Designing a minibinder for UPF0311 protein SAMN05421850_11140

The target is UPF0311 protein SAMN05421850_11140, from Alphaproteobacteria.

Target sequence: MDHLKSEFLFEMSAEIEPLQPVGATPAGKRYIAYVRGGTFEGPRLKGRVLPGGGDWVLVRSDRVFQLDVRITLETDDGALIYTTYRGARHGSADVMRRIAAGEPVRADEYYFRTTPYFETGADTYAWLNGIVSVGIGQDRPGGVTYRVHQIL

Starting binder: QDVTVEGTIVYVDDDDGTRMFIFKLRIDGKLAQVVAYVDVDEDDDDDEEETVTDVVAFDEDGNTTKLRLRLLVEKDDDDDDDVDVKILEVEVLN

Predicted starting complex, target first:
Amino acid sequence: MDHLKSEFLFEMSAEIEPLQPVGATPAGKRYIAYVRGGTFEGPRLKGRVLPGGGDWVLVRSDRVFQLDVRITLETDDGALIYTTYRGARHGSADVMRRIAAGEPVRADEYYFRTTPYFETGADTYAWLNGIVSVGIGQDRPGGVTYRVHQIL
Amino acid sequence: QDVTVEGTIVYVDDDDGTRMFIFKLRIDGKLAQVVAYVDVDEDDDDDEEETVTDVVAFDEDGNTTKLRLRLLVEKDDDDDDDVDVKILEVEVLN
Repeated sequence: MDHLKSEFLFEMSAEIEPLQPVGATPAGKRYIAYVRGGTFEGPRLKGRVLPGGGDWVLVRSDRVFQLDVRITLETDDGALIYTTYRGARHGSADVMRRIAAGEPVRADEYYFRTTPYFETGADTYAWLNGIVSVGIGQDRPGGVTYRVHQIL
Repeated sequence: QDVTVEGTIVYVDDDDGTRMFIFKLRIDGKLAQVVAYVDVDEDDDDDEEETVTDVVAFDEDGNTTKLRLRLLVEKDDDDDDDVDVKILEVEVLN
């Protein structure tokens, strides 16, 4: 059976600042979104998203919103986890309009997928250093919610 | 709420006649930003059209405000794809 197996890792809510529109460049349309903070919670770890991270977005000519994120997670017991991910987000014009209007849009109405990697020196969470994961994103006003699954 | 427009940043994404605009606002003295997607009917002969769209602004402190924008969409006769958008009216929704 050629079937990937996964296990729910945590849900993360990221709060973002208004976009910094660098605009059209030879690389594409560049936007930078700093992360103000947030929270995450799952069966094995929970805590907050630290401020100071960001997403160096590239909107491609094929309308794919390409994510490039660096953030720090802090667990409730004080461990720091450097988290990076790339991703792709795209959907119909109707979905994007509804997102802009603050209307509810389900995660299965569009494509929003990320590839988080983790790095930590904390022994309690050292198992994160050796995994690959996938996130499912869902836009909301002023932020994004991700459901992150470890690939087994 | 006191909403003023501080500028317009135009970002065009026109694969299917829909264009994305970013507007800078000030809501109760705080900088905020909205993204609006506007359909532009390229077959319409009119140089101007008004449209209404609902958006959510979020400010530098993370507060959100629902707005209704009345927009004037103006085709520029300098080139066939130039479009200007002006906010005619802002209504706070809550």

All structures here are computed, and their effects on binding are predictions that no experiment has tested.

Q: The first trial changes aspartate 14 to tyrosine, on the binder's second strand. What happens?

A: Predicted binding is much stronger, and this becomes the parent sequence. Asp14 has no lasting contact, whereas Tyr14 lies against target Gly91, Ser92, Ala93 and Met96, hydrogen-bonding to the Gly91 backbone and, through its own backbone, to target Arg63. A large ring probably covers this weakly polar patch better than a short acid can.

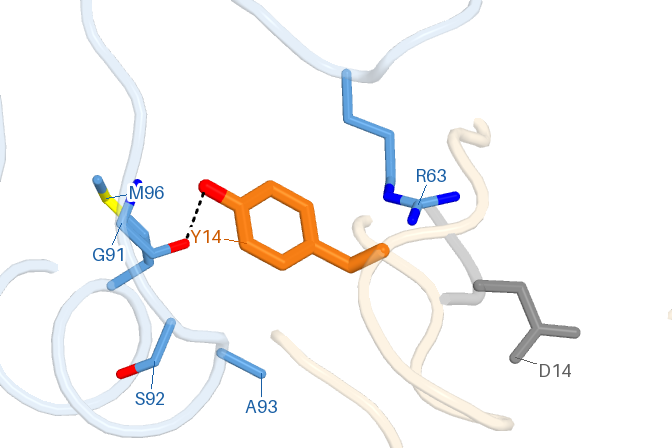
Aspartate 14 to tyrosine near target Arg63, Ala93 and Met96, with the old binder overlaid on the new pose (old side chain gray, new orange, target blue). In every panel, a dashed line is a polar contact in that particular model; some don't hold up in repeat predictions, and the text doesn't count them.

Q: What follows from changing threonine 18 to valine, on the third strand?

A: Predicted binding is about the same, so the parent sequence stays. These similarly shaped side chains both rest on target Ala93, and the hydroxyl seems dispensable in this setting.

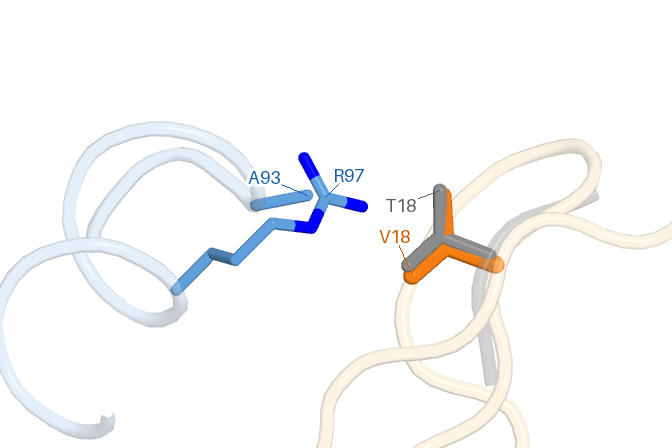
Threonine 18 to valine, with target Ala93 and Arg97.

Q: How does the binder fare with phenylalanine 58 to histidine, on the fifth strand, plus aspartate 61 to glutamate, in the following loop?

A: It is expected to be a stronger binder and becomes the parent sequence. His58 keeps the old ring's contacts with target Ile16, Pro18 and Gly142, but not Glu17 or Pro141. Glu61 only grazes target Arg36, to which the Asp61 backbone bonds. Elsewhere, binder Tyr11 gains a hydrogen bond to the target Gly23 backbone. The local contacts do not explain the gain, and neither change can be credited alone.

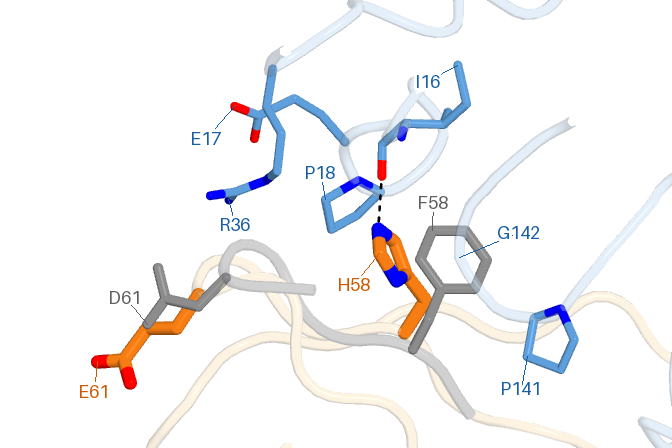
Phenylalanine 58 to histidine and aspartate 61 to glutamate, with target Ile16, Pro18, Arg36 and Gly142.

Q: What does valine 35 to isoleucine do on the fourth strand?

A: It is predicted to weaken binding and is dropped. Val35 sits against target Ala100, while Ile35 only brushes Ala100 and Leu19. Binder Val10 and Tyr11 also lose their hydrogen bonds to the target, so the extra bulk may shift the fit.

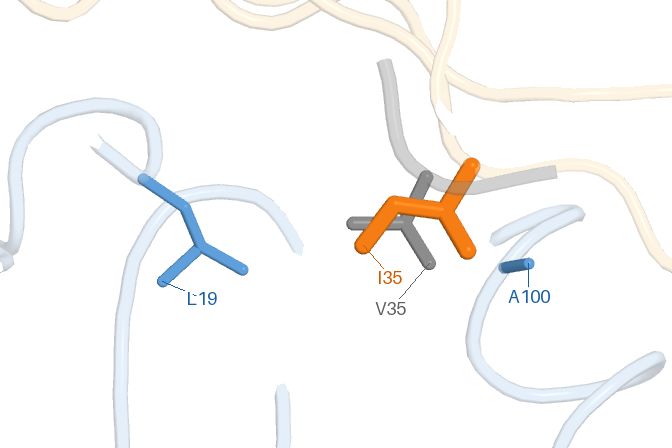
Valine 35 to isoleucine, with target Leu19 and Ala100.

Q: This trial combines lysine 24 to isoleucine, glutamine 33 to glutamate and tyrosine 37 to glycine, on the third and fourth strands. What results?

A: Predicted binding is far weaker, and the parent sequence stands. Ile24 loses the lysine's contact with target Pro21, while Glu33 preserves the glutamine's contacts with target Pro18 and Leu19. Tyr37 covers Met96, Arg97 and Ala100 on a target helix, where glycine offers just a backbone bond to Arg97. Losing that ring is a plausible cause, though it is not tested alone.

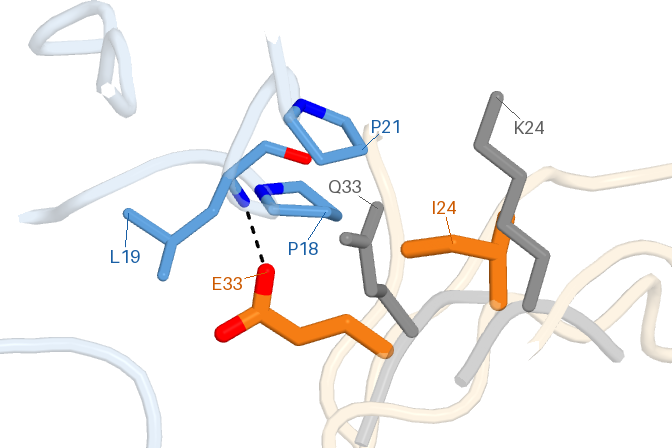
Glutamine 33 to glutamate and lysine 24 to isoleucine, with target Pro18, Leu19 and Pro21.

Q: What is the effect of tyrosine 11 to methionine, on the second strand?

A: The design is expected to be a much weaker binder and is discarded. Met11 still touches target Lys29 and Tyr31 but gives up the tyrosine's packing and hydrogen bond at target Gly23. A flat ring probably fits over this glycine better than a flexible chain.

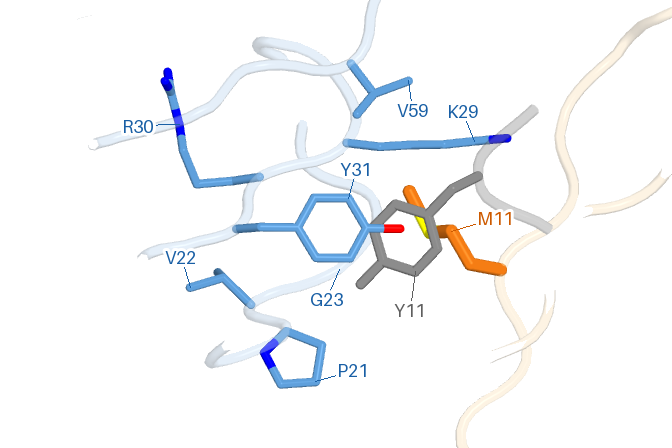
Tyrosine 11 to methionine, with target Gly23, Lys29 and Tyr31.

Q: And tyrosine 14 to glutamine together with threonine 18 to aspartate?

A: The pair is predicted to weaken binding greatly, so neither is kept. Tyr14 packs against target Arg63 and Ala93, whereas Gln14 merely skims target Lys29. Asp18 all but loses the threonine's contact with Ala93. Polar replacements seem ill suited to the surface around that alanine, though their separate costs are unknown.

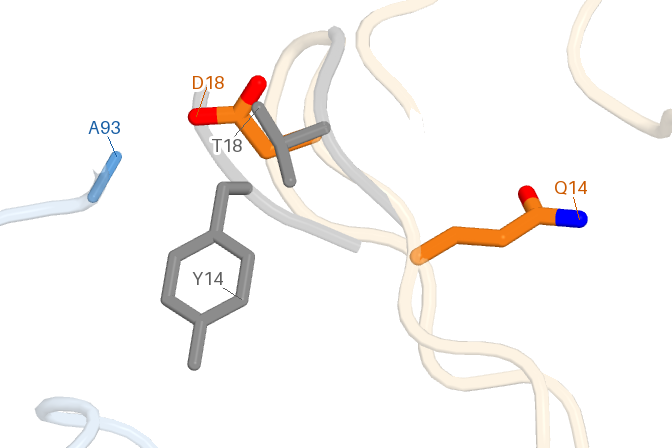
Tyrosine 14 to glutamine and threonine 18 to aspartate near target Ala93, with the old binder overlaid on the new pose.

Q: What comes of tyrosine 11 to phenylalanine, tyrosine 14 to phenylalanine and, on the fourth strand, aspartate 39 to arginine?

A: Predicted binding is stronger, and all three enter the parent sequence. Phe11 lacks the hydrogen bond to target Gly23 but still covers Gly23, Lys29 and Tyr31, and adds Pro21. Phe14 adds target Ser92 to Arg63 and Ala93. Position 39 has no stable contact before or after. The rings appear to matter more than their hydroxyls, but the gain belongs to the set.

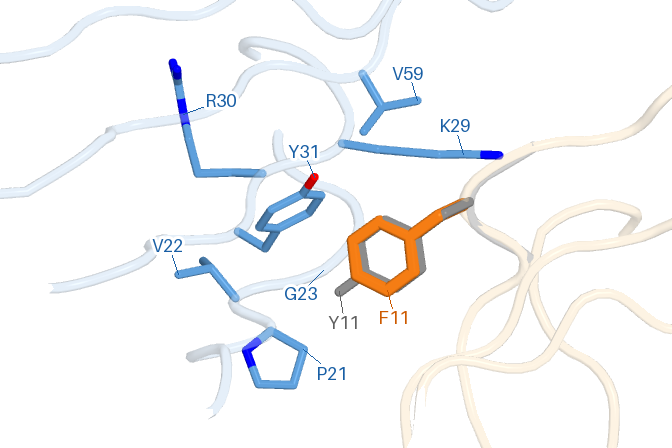
Tyrosine 11 to phenylalanine, with target Pro21, Gly23, Lys29 and Tyr31.

Q: Where does aspartate 15 to proline, in a loop, leave the design?

A: Predicted binding barely moves, and the parent sequence is retained. A salt bridge with target Arg63 gives way to proline packing against the same residue, which may offset the loss.

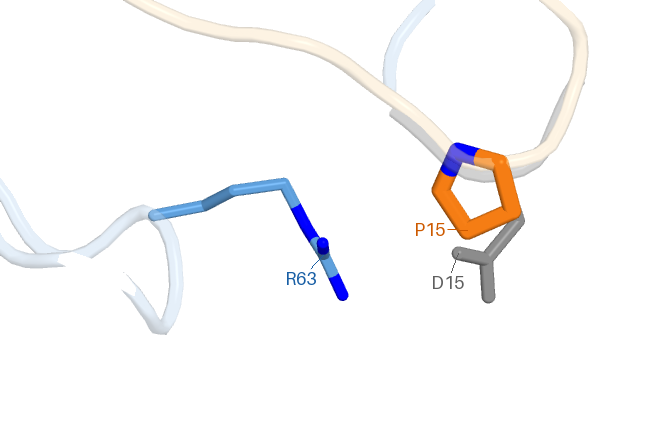
Aspartate 15 to proline, with target Arg63.

Q: What does threonine 18 to valine do in the present parent sequence?

A: This time predicted binding is far weaker, and the change is rejected. Either residue touches target Ala93, so that contact does not explain the result. Farther off, binder Val12 leaves target Arg63 and Phe65 for Val59. The effect evidently depends on the surrounding sequence.

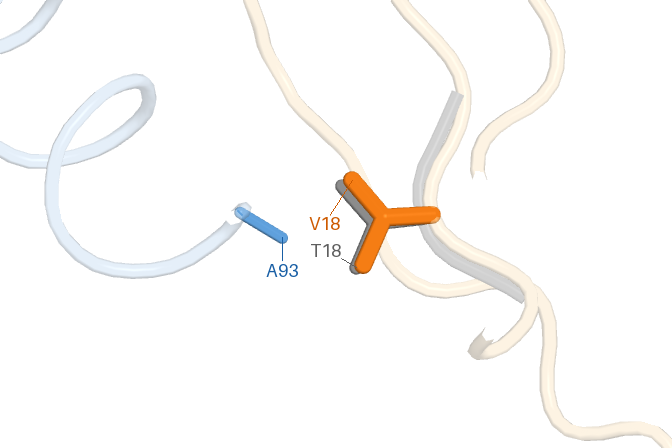
Threonine 18 to valine, with target Ala93.

Q: Consider a trial with phenylalanine 14 to tyrosine, isoleucine 22 to leucine on the third strand, and valine 35 to isoleucine. How does it compare?

A: Binding is expected to be similar, and the parent sequence remains. Tyr14 loses target Ser92, Leu22 trades target Tyr31 for Leu19, and Ile35 settles against target Ala100, which Val35 now hardly reaches. Small losses and gains may cancel.

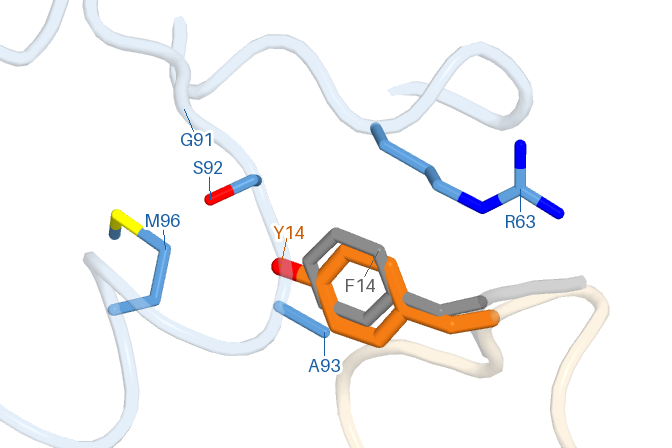
Phenylalanine 14 to tyrosine, with target Arg63, Ser92 and Ala93.

Q: What if phenylalanine 14 to tyrosine comes with arginine 39 to aspartate and, in a loop, glutamate 60 to lysine?

A: This is expected to be a weaker binder and is set aside. Tyr14 again loses target Ser92, and position 39 stays out of steady contact. The Glu60 backbone bonds to target Arg36, whereas Lys60 touches target Pro18 instead. A positive charge may be unwelcome near that arginine, but the change is not isolated.

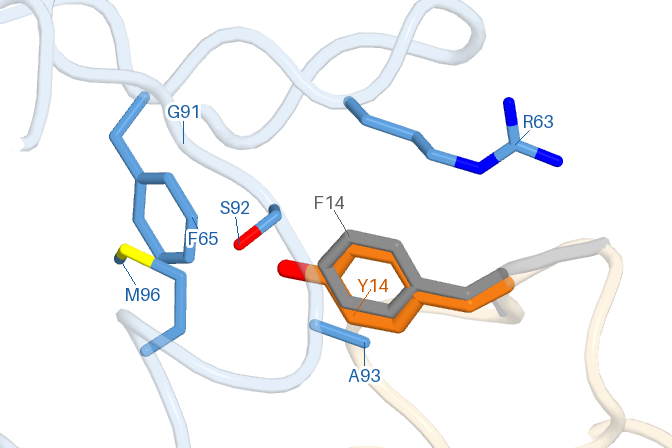
Phenylalanine 14 to tyrosine, with target Arg63, Phe65, Ser92 and Ala93.

Q: How about valine 10 to isoleucine, in a loop, with threonine 64 to glutamate, on the sixth strand?

A: Predicted binding is much weaker, so both are dropped. Ile10 loses the valine's backbone bond to target Lys29. Glu64 keeps the contact with target Pro141 and adds a bond to the Gly142 backbone, but binder Val56 leaves Pro141 and binder His58 loses its bond to target Ile16. Either change could be responsible.

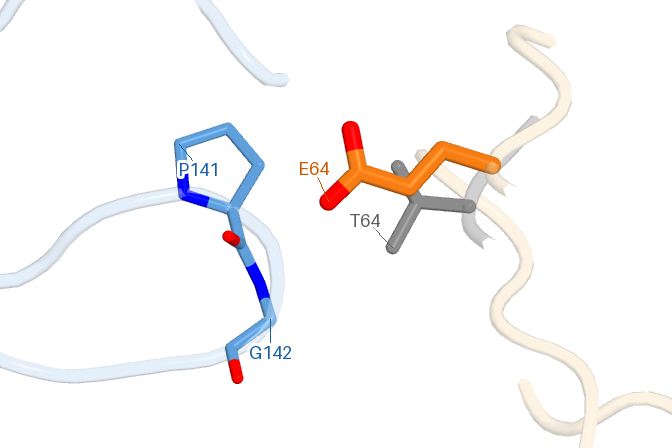
Threonine 64 to glutamate, with target Pro141 and Gly142.

Q: What happens when valine 10 to proline accompanies threonine 18 to valine?

A: Together they are predicted to weaken binding sharply and are not kept. Pro10, which has no backbone NH and restricts the chain, loses the bond to target Lys29, while Val18 stays on target Ala93. Val18 alone already has a large predicted cost in this parent sequence, so the proline's share is unclear.

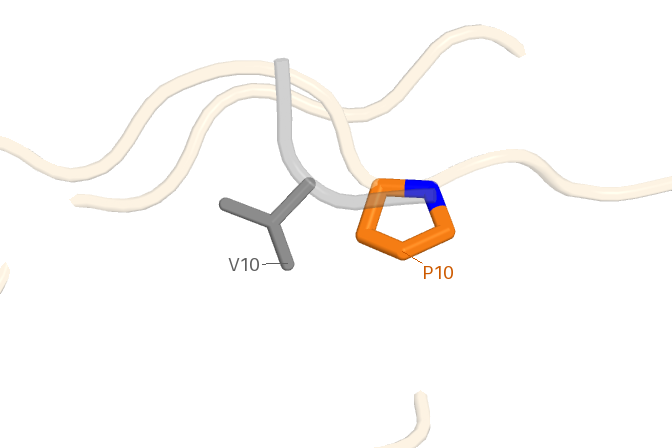
Valine 10 to proline, with no target residue near enough to draw.

Q: What does phenylalanine 14 to tyrosine do by itself?

A: Predicted binding is essentially unchanged, and Phe14 stays. Tyr14 misses target Ser92 but holds Arg63 and Ala93, so either ring seems to serve. The decline in the trial with Asp39 and Lys60 therefore probably stems from one or both of those changes.

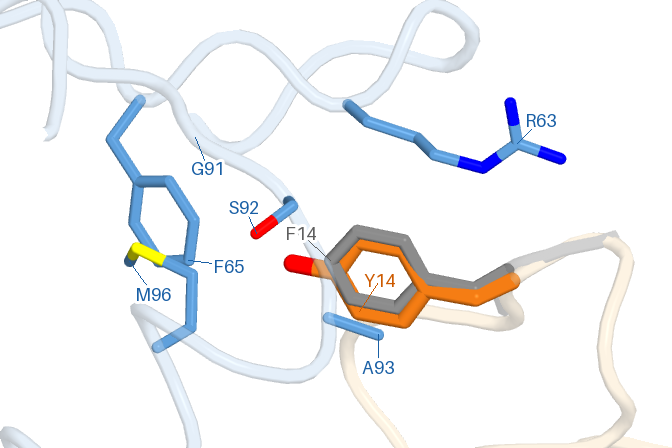
Phenylalanine 14 to tyrosine alone, with target Arg63, Ser92 and Ala93.

Q: What is the outcome of aspartate 13 to lysine, on the second strand?

A: Weaker binding is predicted, and the parent sequence holds. The Asp13 backbone bonds to target Arg63, which Lys13 scarcely touches, and binder Lys66 loses target Gly102. Repulsion between lysine and arginine may contribute.

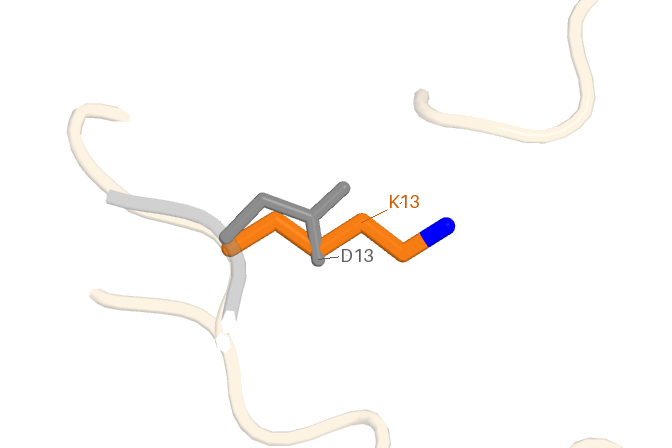
Aspartate 13 to lysine, with no target residue near enough to draw.

Q: How does valine 35 to leucine fare?

A: It is predicted to weaken binding and is left behind. Leu35 packs against target Leu19, which valine only grazes, but binder Ile22 loses target Tyr31. The larger side chain may gain its contact at the expense of the neighboring fit.

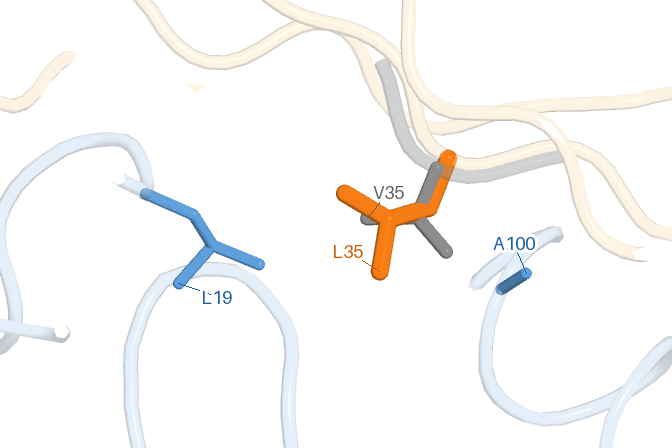
Valine 35 to leucine, with target Leu19 and Ala100.

Q: What results from phenylalanine 11 to glutamate with valine 35 to phenylalanine?

A: The design is expected to be a weaker binder and is not adopted. Glu11 replaces the ring's packing on target Pro21, Gly23, Lys29 and Tyr31 with a backbone bond to Lys29, while Phe35 reaches target Leu19. Both the lost ring and the added bulk may hurt.

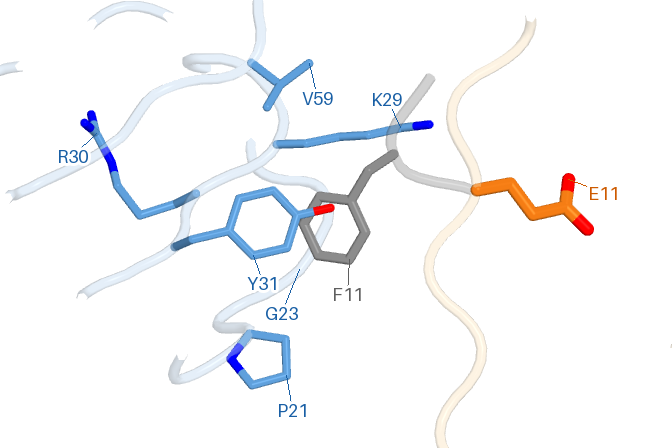
Phenylalanine 11 to glutamate, with target Pro21, Gly23, Lys29 and Tyr31.

The best design overall comes from the eighth trial, with far stronger predicted binding than the start. It carries Phe11, Phe14, Arg39, His58 and Glu61.

Final binder: QDVTVEGTIVFVDFDDGTRMFIFKLRIDGKLAQVVAYVRVDEDDDDDEEETVTDVVAHDEEGNTTKLRLRLLVEKDDDDDDDVDVKILEVEVLN

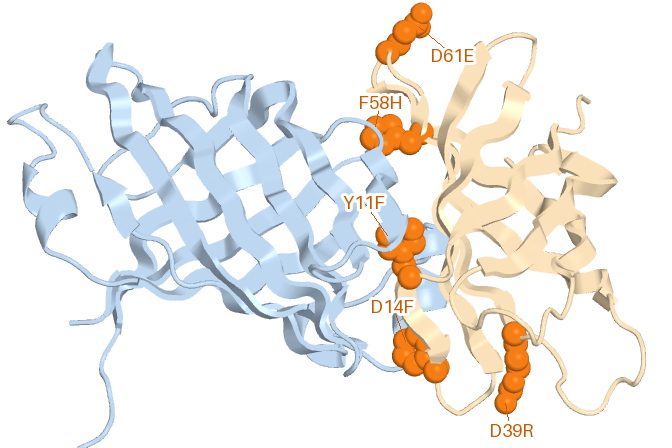
The final complex, target pale blue and binder pale orange, with side chains that differ from the start as orange spheres.

The predictions favor aromatic rings at binder position 11, over target Pro21, Gly23, Lys29 and Tyr31, and at position 14, against target Arg63 and Ala93. Around them, they favor keeping Val10 and Asp13, whose backbones bond to target Lys29 and Arg63, and Thr18 beside Ala93. Binder Tyr37 covers the target helix at Met96 to Ala100, Gln33 and His58 flank target Pro18, and Val56 and Thr64 meet target Pro141, though none of these is tested alone.

The predictions argue against nonaromatic side chains at 11 or 14, anything larger than valine at 35 as a lone change, valine at 18 in the final sequence, and lysine at 13 or, less certainly, at 60, both near target arginines.